The binder covered a patch of strands rich in aromatic side chains, bordered by loops carrying charged residues, on BamE, an outer membrane protein assembly factor from Pseudomonadota. Every structure and outcome here came from computation, and none was confirmed by experiment.

Target sequence: MKVLEIFPLAGVGFVKLGMSRAEVHAVMGAPSTSFLKVPTSPYPTDAWHHNGFQVFYGGIEPSVEFIELYRDCGFEVLCLGQHVFSTPASKLVEQFLTVTPFDPFDKELGNSYVFPALELAVWRPDMEEPQGKYFSTVGIGCVGYFSDGTAS

Starting minibinder, 82 residues: MTKEQIFEKLLDYMEDLQVEKGLSEEAVMEQLQFQMQQFYESKGESFPELSDEELMESFRELSPKEQKEVLYAFKRQLRFKV

A model of the two together, with the target as the first chain:
Amino acid sequence: MKVLEIFPLAGVGFVKLGMSRAEVHAVMGAPSTSFLKVPTSPYPTDAWHHNGFQVFYGGIEPSVEFIELYRDCGFEVLCLGQHVFSTPASKLVEQFLTVTPFDPFDKELGNSYVFPALELAVWRPDMEEPQGKYFSTVGIGCVGYFSDGTAS
Amino acid sequence: MTKEQIFEKLLDYMEDLQVEKGLSEEAVMEQLQFQMQQFYESKGESFPELSDEELMESFRELSPKEQKEVLYAFKRQLRFKV
């Protein structure tokens, strides 16, 4: 399985926060699909790898503001030296806490952890089933993505 | 989880989206329509646009495993940014 590295505040693999959509397409190729996340989304979301690698755009000249990965993306996802989807959630959070605290007021704390200083969040839909020991979603944003709005 | 529990969780989450993220009921239903469509497309099937009532009935007809798959995709898609 290929390794895909998350660089908080910078990007994921070859996709960088702040890239234009054309620049993203140049490094990733044409997306497998594009869609509006909700009717009020300012720009389409681009997706690759069975929707397991998603790029969100914002701003006036749209640029990458958030990148989201799912466990099913077909990569071994690495962040801050940790295997995001194959490290137990409690251990992953413990390792990230050595770098920065998470937001203690996250309304889904336990299923979700937001690390504002890194603009990084992890999520899992369930904690009680065996697969719920691992996170299934991770995302990073540009400066202010999580921290400016307190929690999203 | 039973179908009843899954359905209750869906309704609770749909209400949370309206209260906490400010989405209209129409936008929430449009997102559920999208997630049902994605679910069927992943199986090589099409899924028509349905009225709100028909959409909820279609969800209720899914097996518990399928309902959980749709619910988790629904929550995942809207968890971070909307």

The starting binder made most of its contacts through helix 4 and the tail after it, with others from helices 1 and 2.

The first variant combined F74L and F80Y, and predicted affinity increased. Binder position 74, in helix 4, had no steady target contact with either side chain. In the tail, Y80 kept the phenylalanine's contacts with target F66, A121 and F146, but traded E68 and W123 for Y145. The ring may have suited this aromatic pocket better, though the pairing left the credit uncertain. Both substitutions entered the running best.

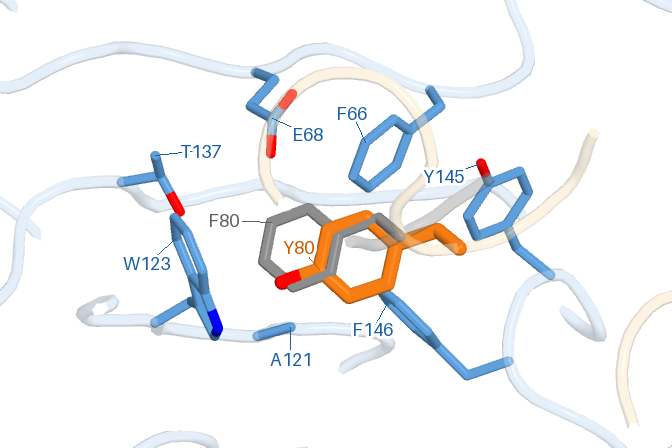
F80Y near target F66, A121, Y145 and F146, with the old side chain gray, the new one orange and target residues blue. Here and below, any dashes link polar atoms that lie close in one sampled model; the discussion ignores those that don't recur across predictions.

With K81L in the tail, computed binding went down. The lysine had formed a salt bridge with target E65, rested against Y145 and hydrogen-bonded through its backbone to K37. Leucine touched only target V38. This site probably prefers a long side chain ending in a positive charge, so K81 stayed.

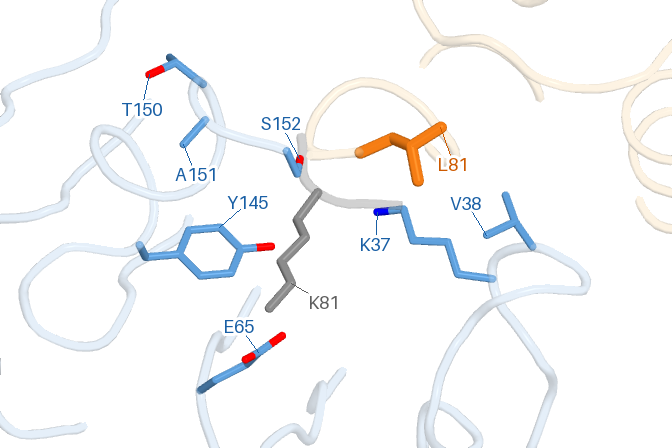
K81L with target V38, E65 and Y145.

L78F together with R79G was strongly disfavored by the calculation, and the binder could not be placed reliably. Binder L78, at the end of helix 4, had only grazed target K37 and V38. Binder R79 had made a salt bridge to target E108 and a hydrogen bond to S112, while lying against W123. Glycine offers no side chain for any of this, a plausible cause, although the bulkier F78 may have contributed.

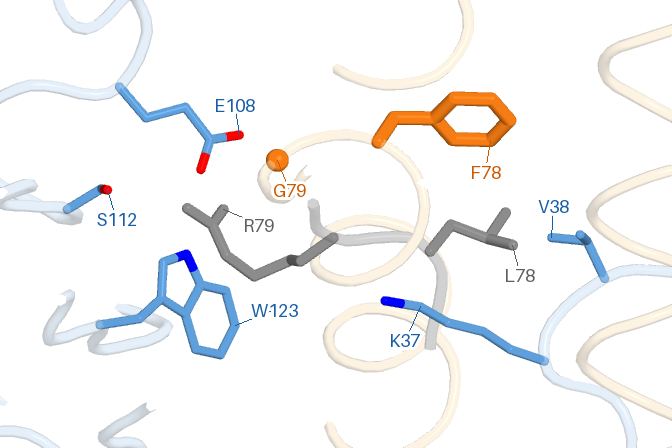
R79G and L78F with target K37, V38, E108, S112 and W123.

Pairing K75D with L78A sent computed binding sharply down and left the pose uncertain. Binder K75, in helix 4, had lain against target W123. Aspartate is short and negative, a poor match for a tryptophan with E108 nearby, but its effect could not be separated from that of shrinking L78.

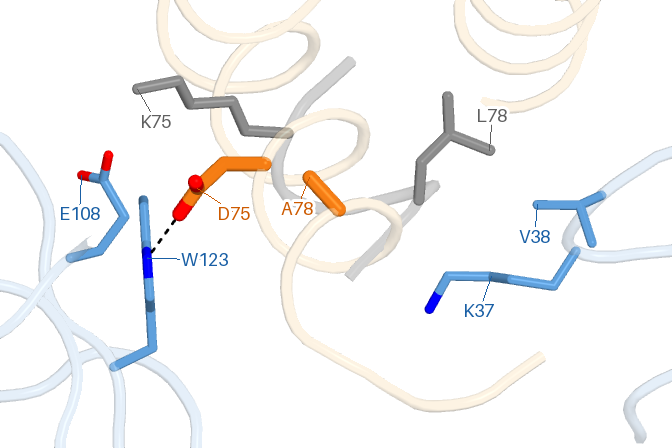
K75D and L78A with target K37, V38, E108 and W123.

For Q31M plus K68L, predicted affinity decreased. In helix 2, methionine pressed against target K37, V38 and P39, which glutamine had only brushed. In helix 4, leucine gave up the lysine's light contact with target E129. Binder R79 also lost its backbone hydrogen bond to target K37, and Y80 left target Y145, so the added helix 2 contact may have come at the tail's expense.

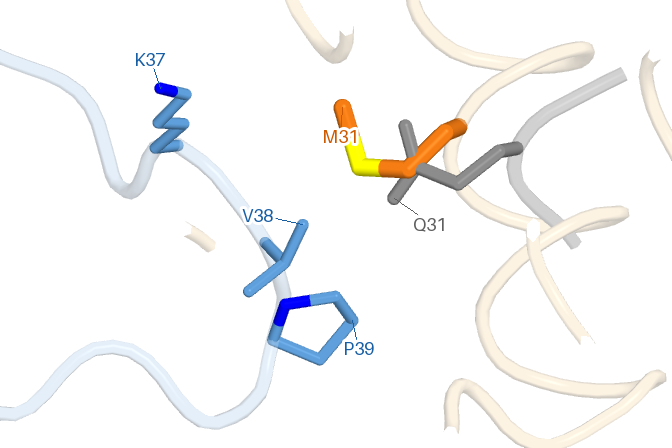
Q31M beside target K37, V38 and P39.

K75N alone was heavily disfavored by the calculation. No dependable pose emerged, even though asparagine carries no negative charge. Together with the aspartate variant, this suggested that target W123 needs the lysine's long aliphatic stem, its positive charge, or both.

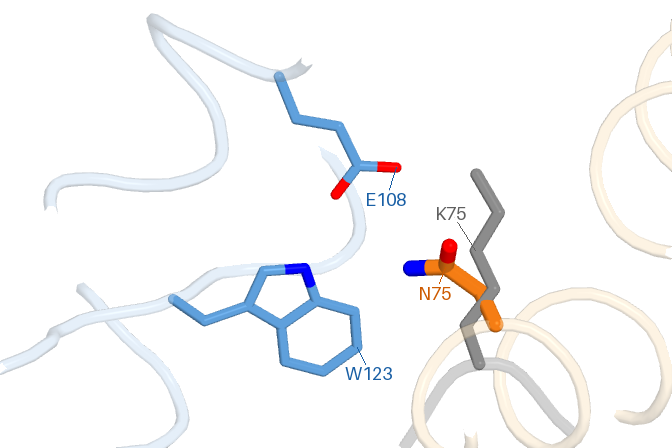
K75N laid onto the earlier design's pose, with target E108 and W123.

Combining L78A and K81Q brought a large decrease in predicted affinity, again without a trustworthy pose. Glutamine cannot replace binder K81's salt bridge to target E65. Binder L78 had made little target contact, so if it mattered, it may have been by supporting the binder's own structure.

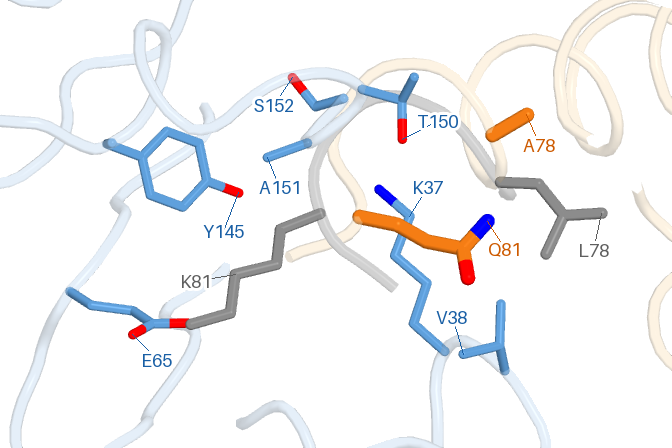
K81Q and L78A with target K37, V38, E65 and Y145.

When Q31M was paired with R76M, computed binding went far down. Binder M31 lay against target V38 and P39. In helix 4, M76 retained the arginine's contacts with target Y70 and W123 and added T137. However, the pose shifted and binder Y80 lost target A121 and F146. Either methionine could have unseated the tail.

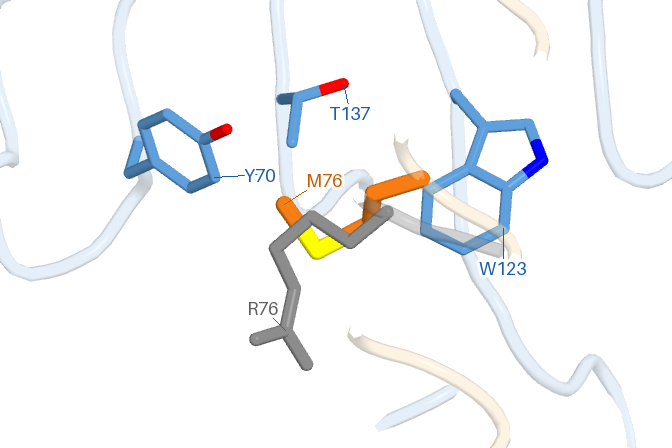
R76M with target Y70, W123 and T137.

S46E with V82I was favored by the calculation. Binder position 46, in a loop, had no steady target contact before or after. At the tail's tip, valine had touched target K37 and V38, whereas isoleucine touched V38. Elsewhere, binder F34 met target F35 and binder Q77 hydrogen-bonded to target Q54. The contacts did not clearly explain the gain, and both substitutions were carried forward.

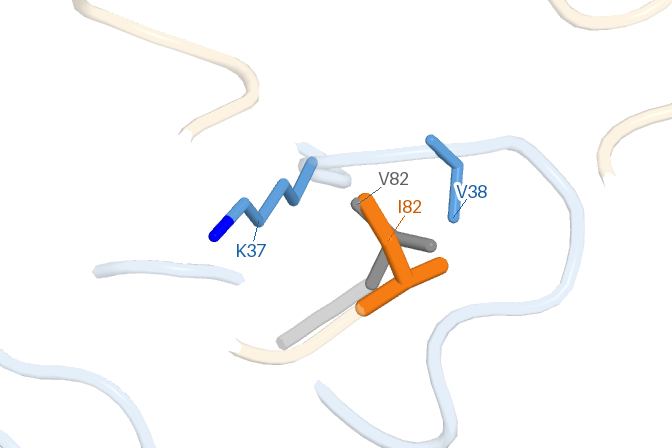
V82I beside target K37 and V38.

Q31A produced a large increase in predicted affinity. Glutamine had skimmed target L36 and K37, and alanine made no steady contact. The new interactions appeared in helix 4: binder R76 gained a salt bridge to target E68 and a hydrogen bond to the N51 backbone, while binder Q77 switched from target Q54 to the K37 backbone. A small residue at 31 may have let the binder settle more closely, which would also fit the losses in both methionine variants. A31 joined the running best.

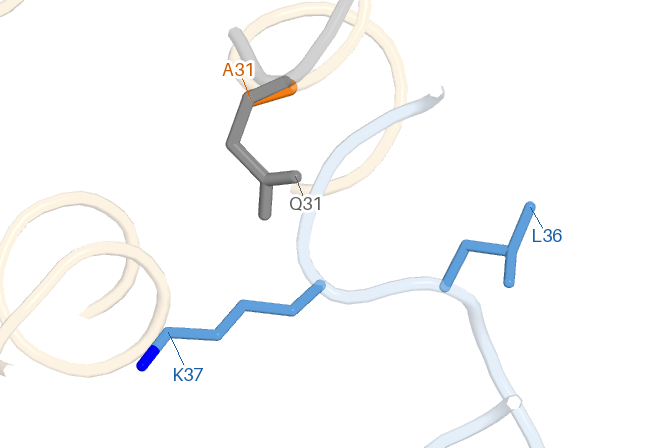
Q31A beside target L36 and K37.

R76Q with L78N made computed binding go down steeply, and no reliable placement was found. Glutamine is shorter than arginine and uncharged, so it could not preserve the salt bridge to target E68. Asparagine also put a polar group where the binder had a greasy leucine. Either could have been responsible.

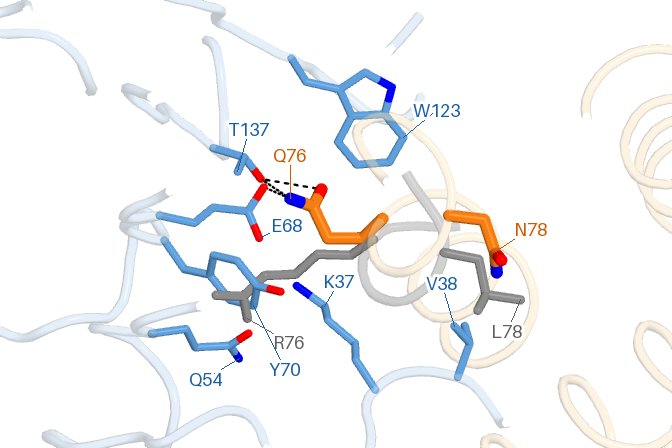
R76Q and L78N with target K37, V38, E68, Y70 and W123.

The variant carrying R76Y and Y80M was strongly disfavored by the calculation, with its pose unresolved. Tyrosine lacks the charge that binder R76 had offered target E68, and methionine lacks the ring that had sat among target F66, Y145 and F146. Neighboring anchors changed together, so the blame could not be divided.

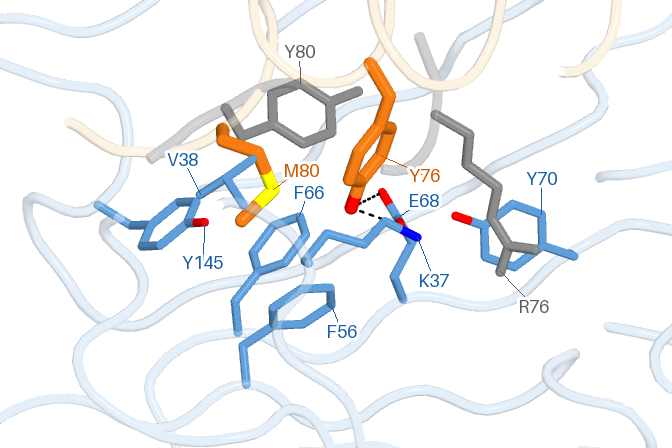
Y80M and R76Y with target F66, E68, Y70 and Y145.

After E20D and K68E, predicted affinity decreased greatly. In helix 1, the shorter aspartate kept the salt bridge to target K107. Reversing the charge at binder position 68 removed the bridge to target E129, and binder R76 lost its bonds to target N51 and E68. The reversal looked the likelier cause, although it was not tested alone.

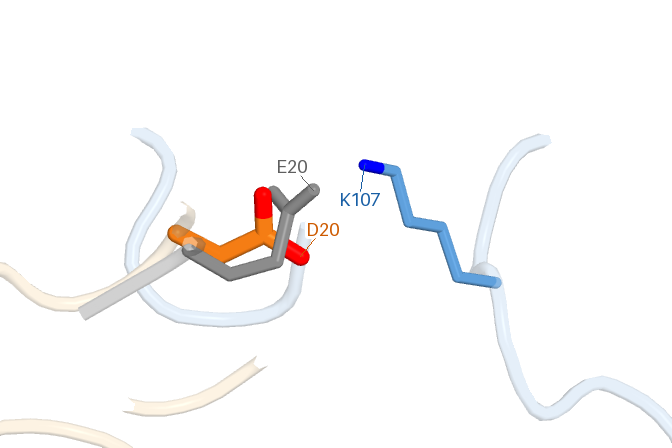
E20D with target K107.

E20Q plus R76M also took computed binding well down. Neutral Q20 only brushed target K107 and residues near the target's C-terminus. Binder M76 kept just target W123, losing the arginine's polar bonds and its contacts with Y70 and T137. New salt bridges, from binder K75 to target E108 and from binder R79 to target E68, apparently did not compensate. Binder L23, A27 and F34 also lost their hold on the target.

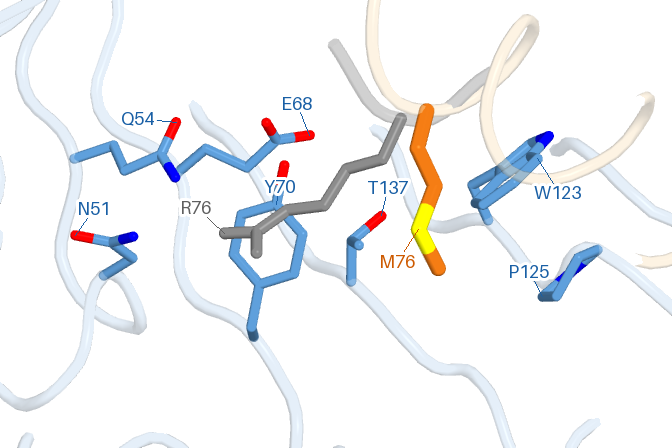
R76M with target N51, E68, Y70, W123 and T137.

The calculation strongly disfavored E30A combined with Y80F. In helix 2, alanine gave up a glancing contact with target P39. Phenylalanine stayed in the aromatic pocket but touched target E68 in place of Y145. Meanwhile binder R76 lost target N51, E68 and T137, suggesting that positions 76 and 80 influence each other.

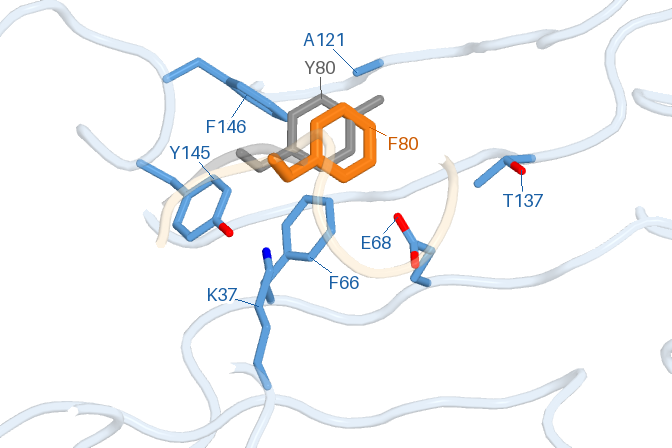
Y80F with target F66, E68, A121, Y145 and F146.

With Y72N in helix 4, predicted affinity decreased. Tyrosine had covered target P125 and D126, while asparagine reached only P125. Binder K68 gained a salt bridge to target D126, but binder R76 lost its bonds to target N51 and E68. A broad ring against the proline probably helps keep this helix in position.

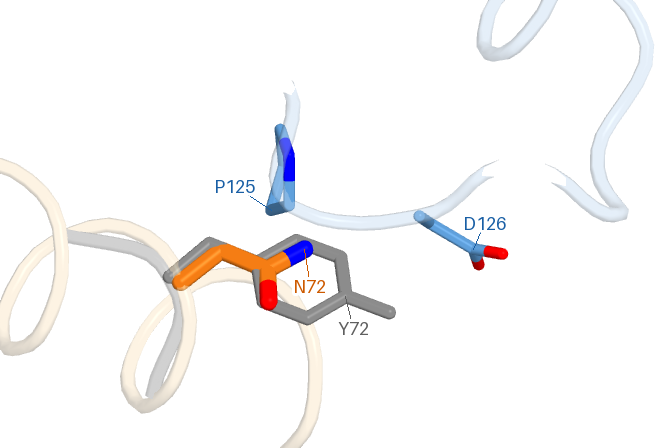
Y72N with target P125 and D126.

Y80F by itself caused computed binding to go down markedly. The ring left target Y145 and F146 and met E68, W123 and T137, and binder R76 again lost target N51, E68 and T137. Only a hydroxyl had been removed, and no hydrogen bond had been seen from it. Tyrosine may instead position the ring so that R76 can reach target E68. This supported F80Y as a contributor to the earlier gain.

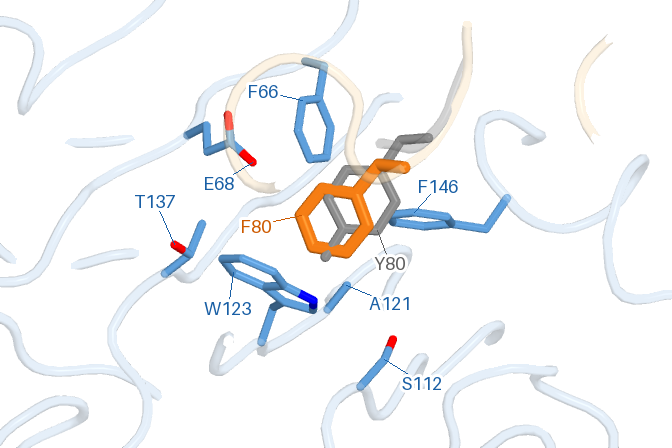
Y80F with target F66, E68, A121, W123 and T137.

Q77I together with R79F led to a large decrease in predicted affinity. Binder I77, in helix 4, touched target V38 but lost the hydrogen bond to the K37 backbone. Binder F79 still lay against target E108, S112 and W123, without the arginine's salt bridge or hydrogen bonds, and the pose shifted. Hydrophobic bulk seemed a poor replacement for these polar links.

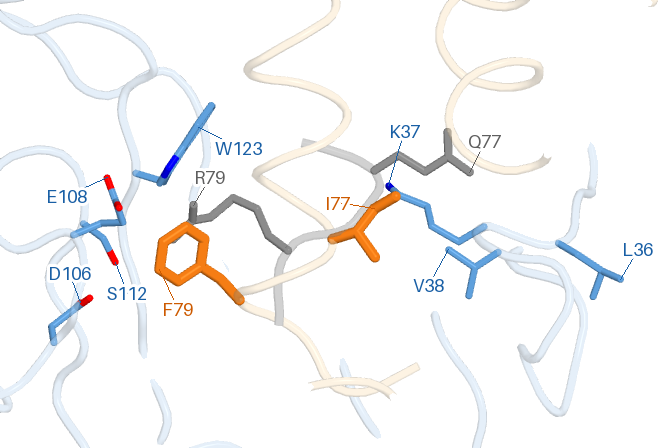
R79F and Q77I with target K37, V38, E108, S112 and W123.

L23V with Y80A was heavily disfavored by the calculation. Valine, in the loop after helix 1, lost the leucine's contact with target V38. Binder A80 left the aromatic pocket and merely grazed target E108. The binder moved, I82 reached target F66, and the salt bridges from binder E20 and R76 disappeared. Losing the ring was the likelier cause, though V23 may have added to it.

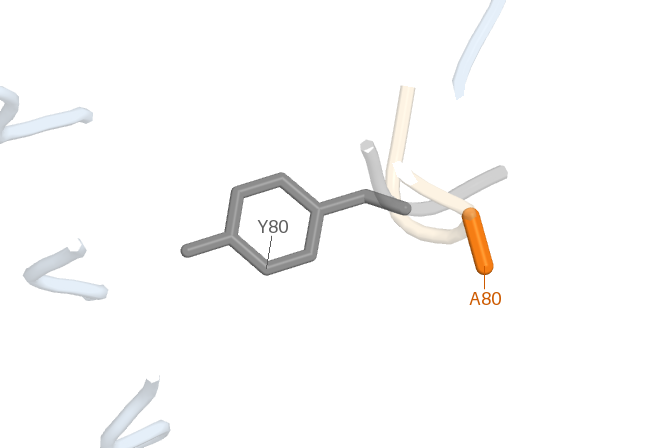
Y80A, with the old binder laid onto the new pose and no target residue drawn.

The best design overall carried Q31A, S46E, F74L, F80Y and V82I. Its predicted affinity was far above that of the start, and its interface was modelled with confidence.

Final sequence: MTKEQIFEKLLDYMEDLQVEKGLSEEAVMEALQFQMQQFYESKGEEFPELSDEELMESFRELSPKEQKEVLYALKRQLRYKI

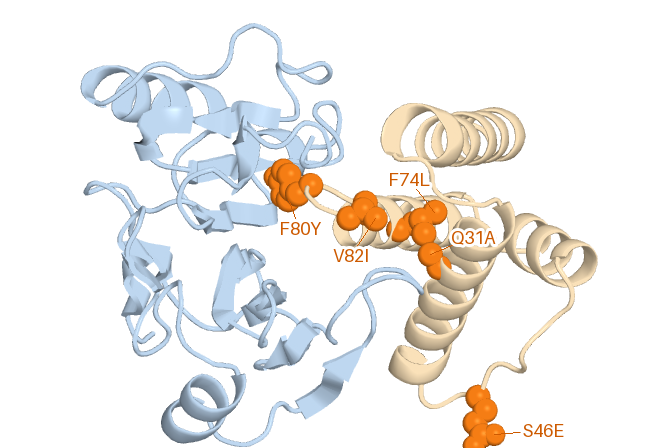
The whole final complex, with the target pale blue, the binder pale orange and side chains that differ from the start as orange spheres.

On this target, the predictions favor an interface carried by the end of helix 4 and the tail. They favor tyrosine at binder position 80, among target F66, A121, Y145 and F146, surrounded by long, positive side chains: K75 against target W123, R76 reaching target E68 and N51, R79 meeting target E108 and S112, and K81 pairing with target E65. Binder position 72 suits a ring over target P125, and position 31 suits a small residue such as alanine.

With less certainty, because they changed only in pairs, the predictions favor keeping binder E20 opposite target K107, K68 opposite target E129, Q77 by the target K37 backbone, and leucine at 23 and 78. They argue against shortening or neutralizing the positive side chains, adding bulk at 31, swapping polar links for hydrophobic contact, and replacing Y80, even with phenylalanine.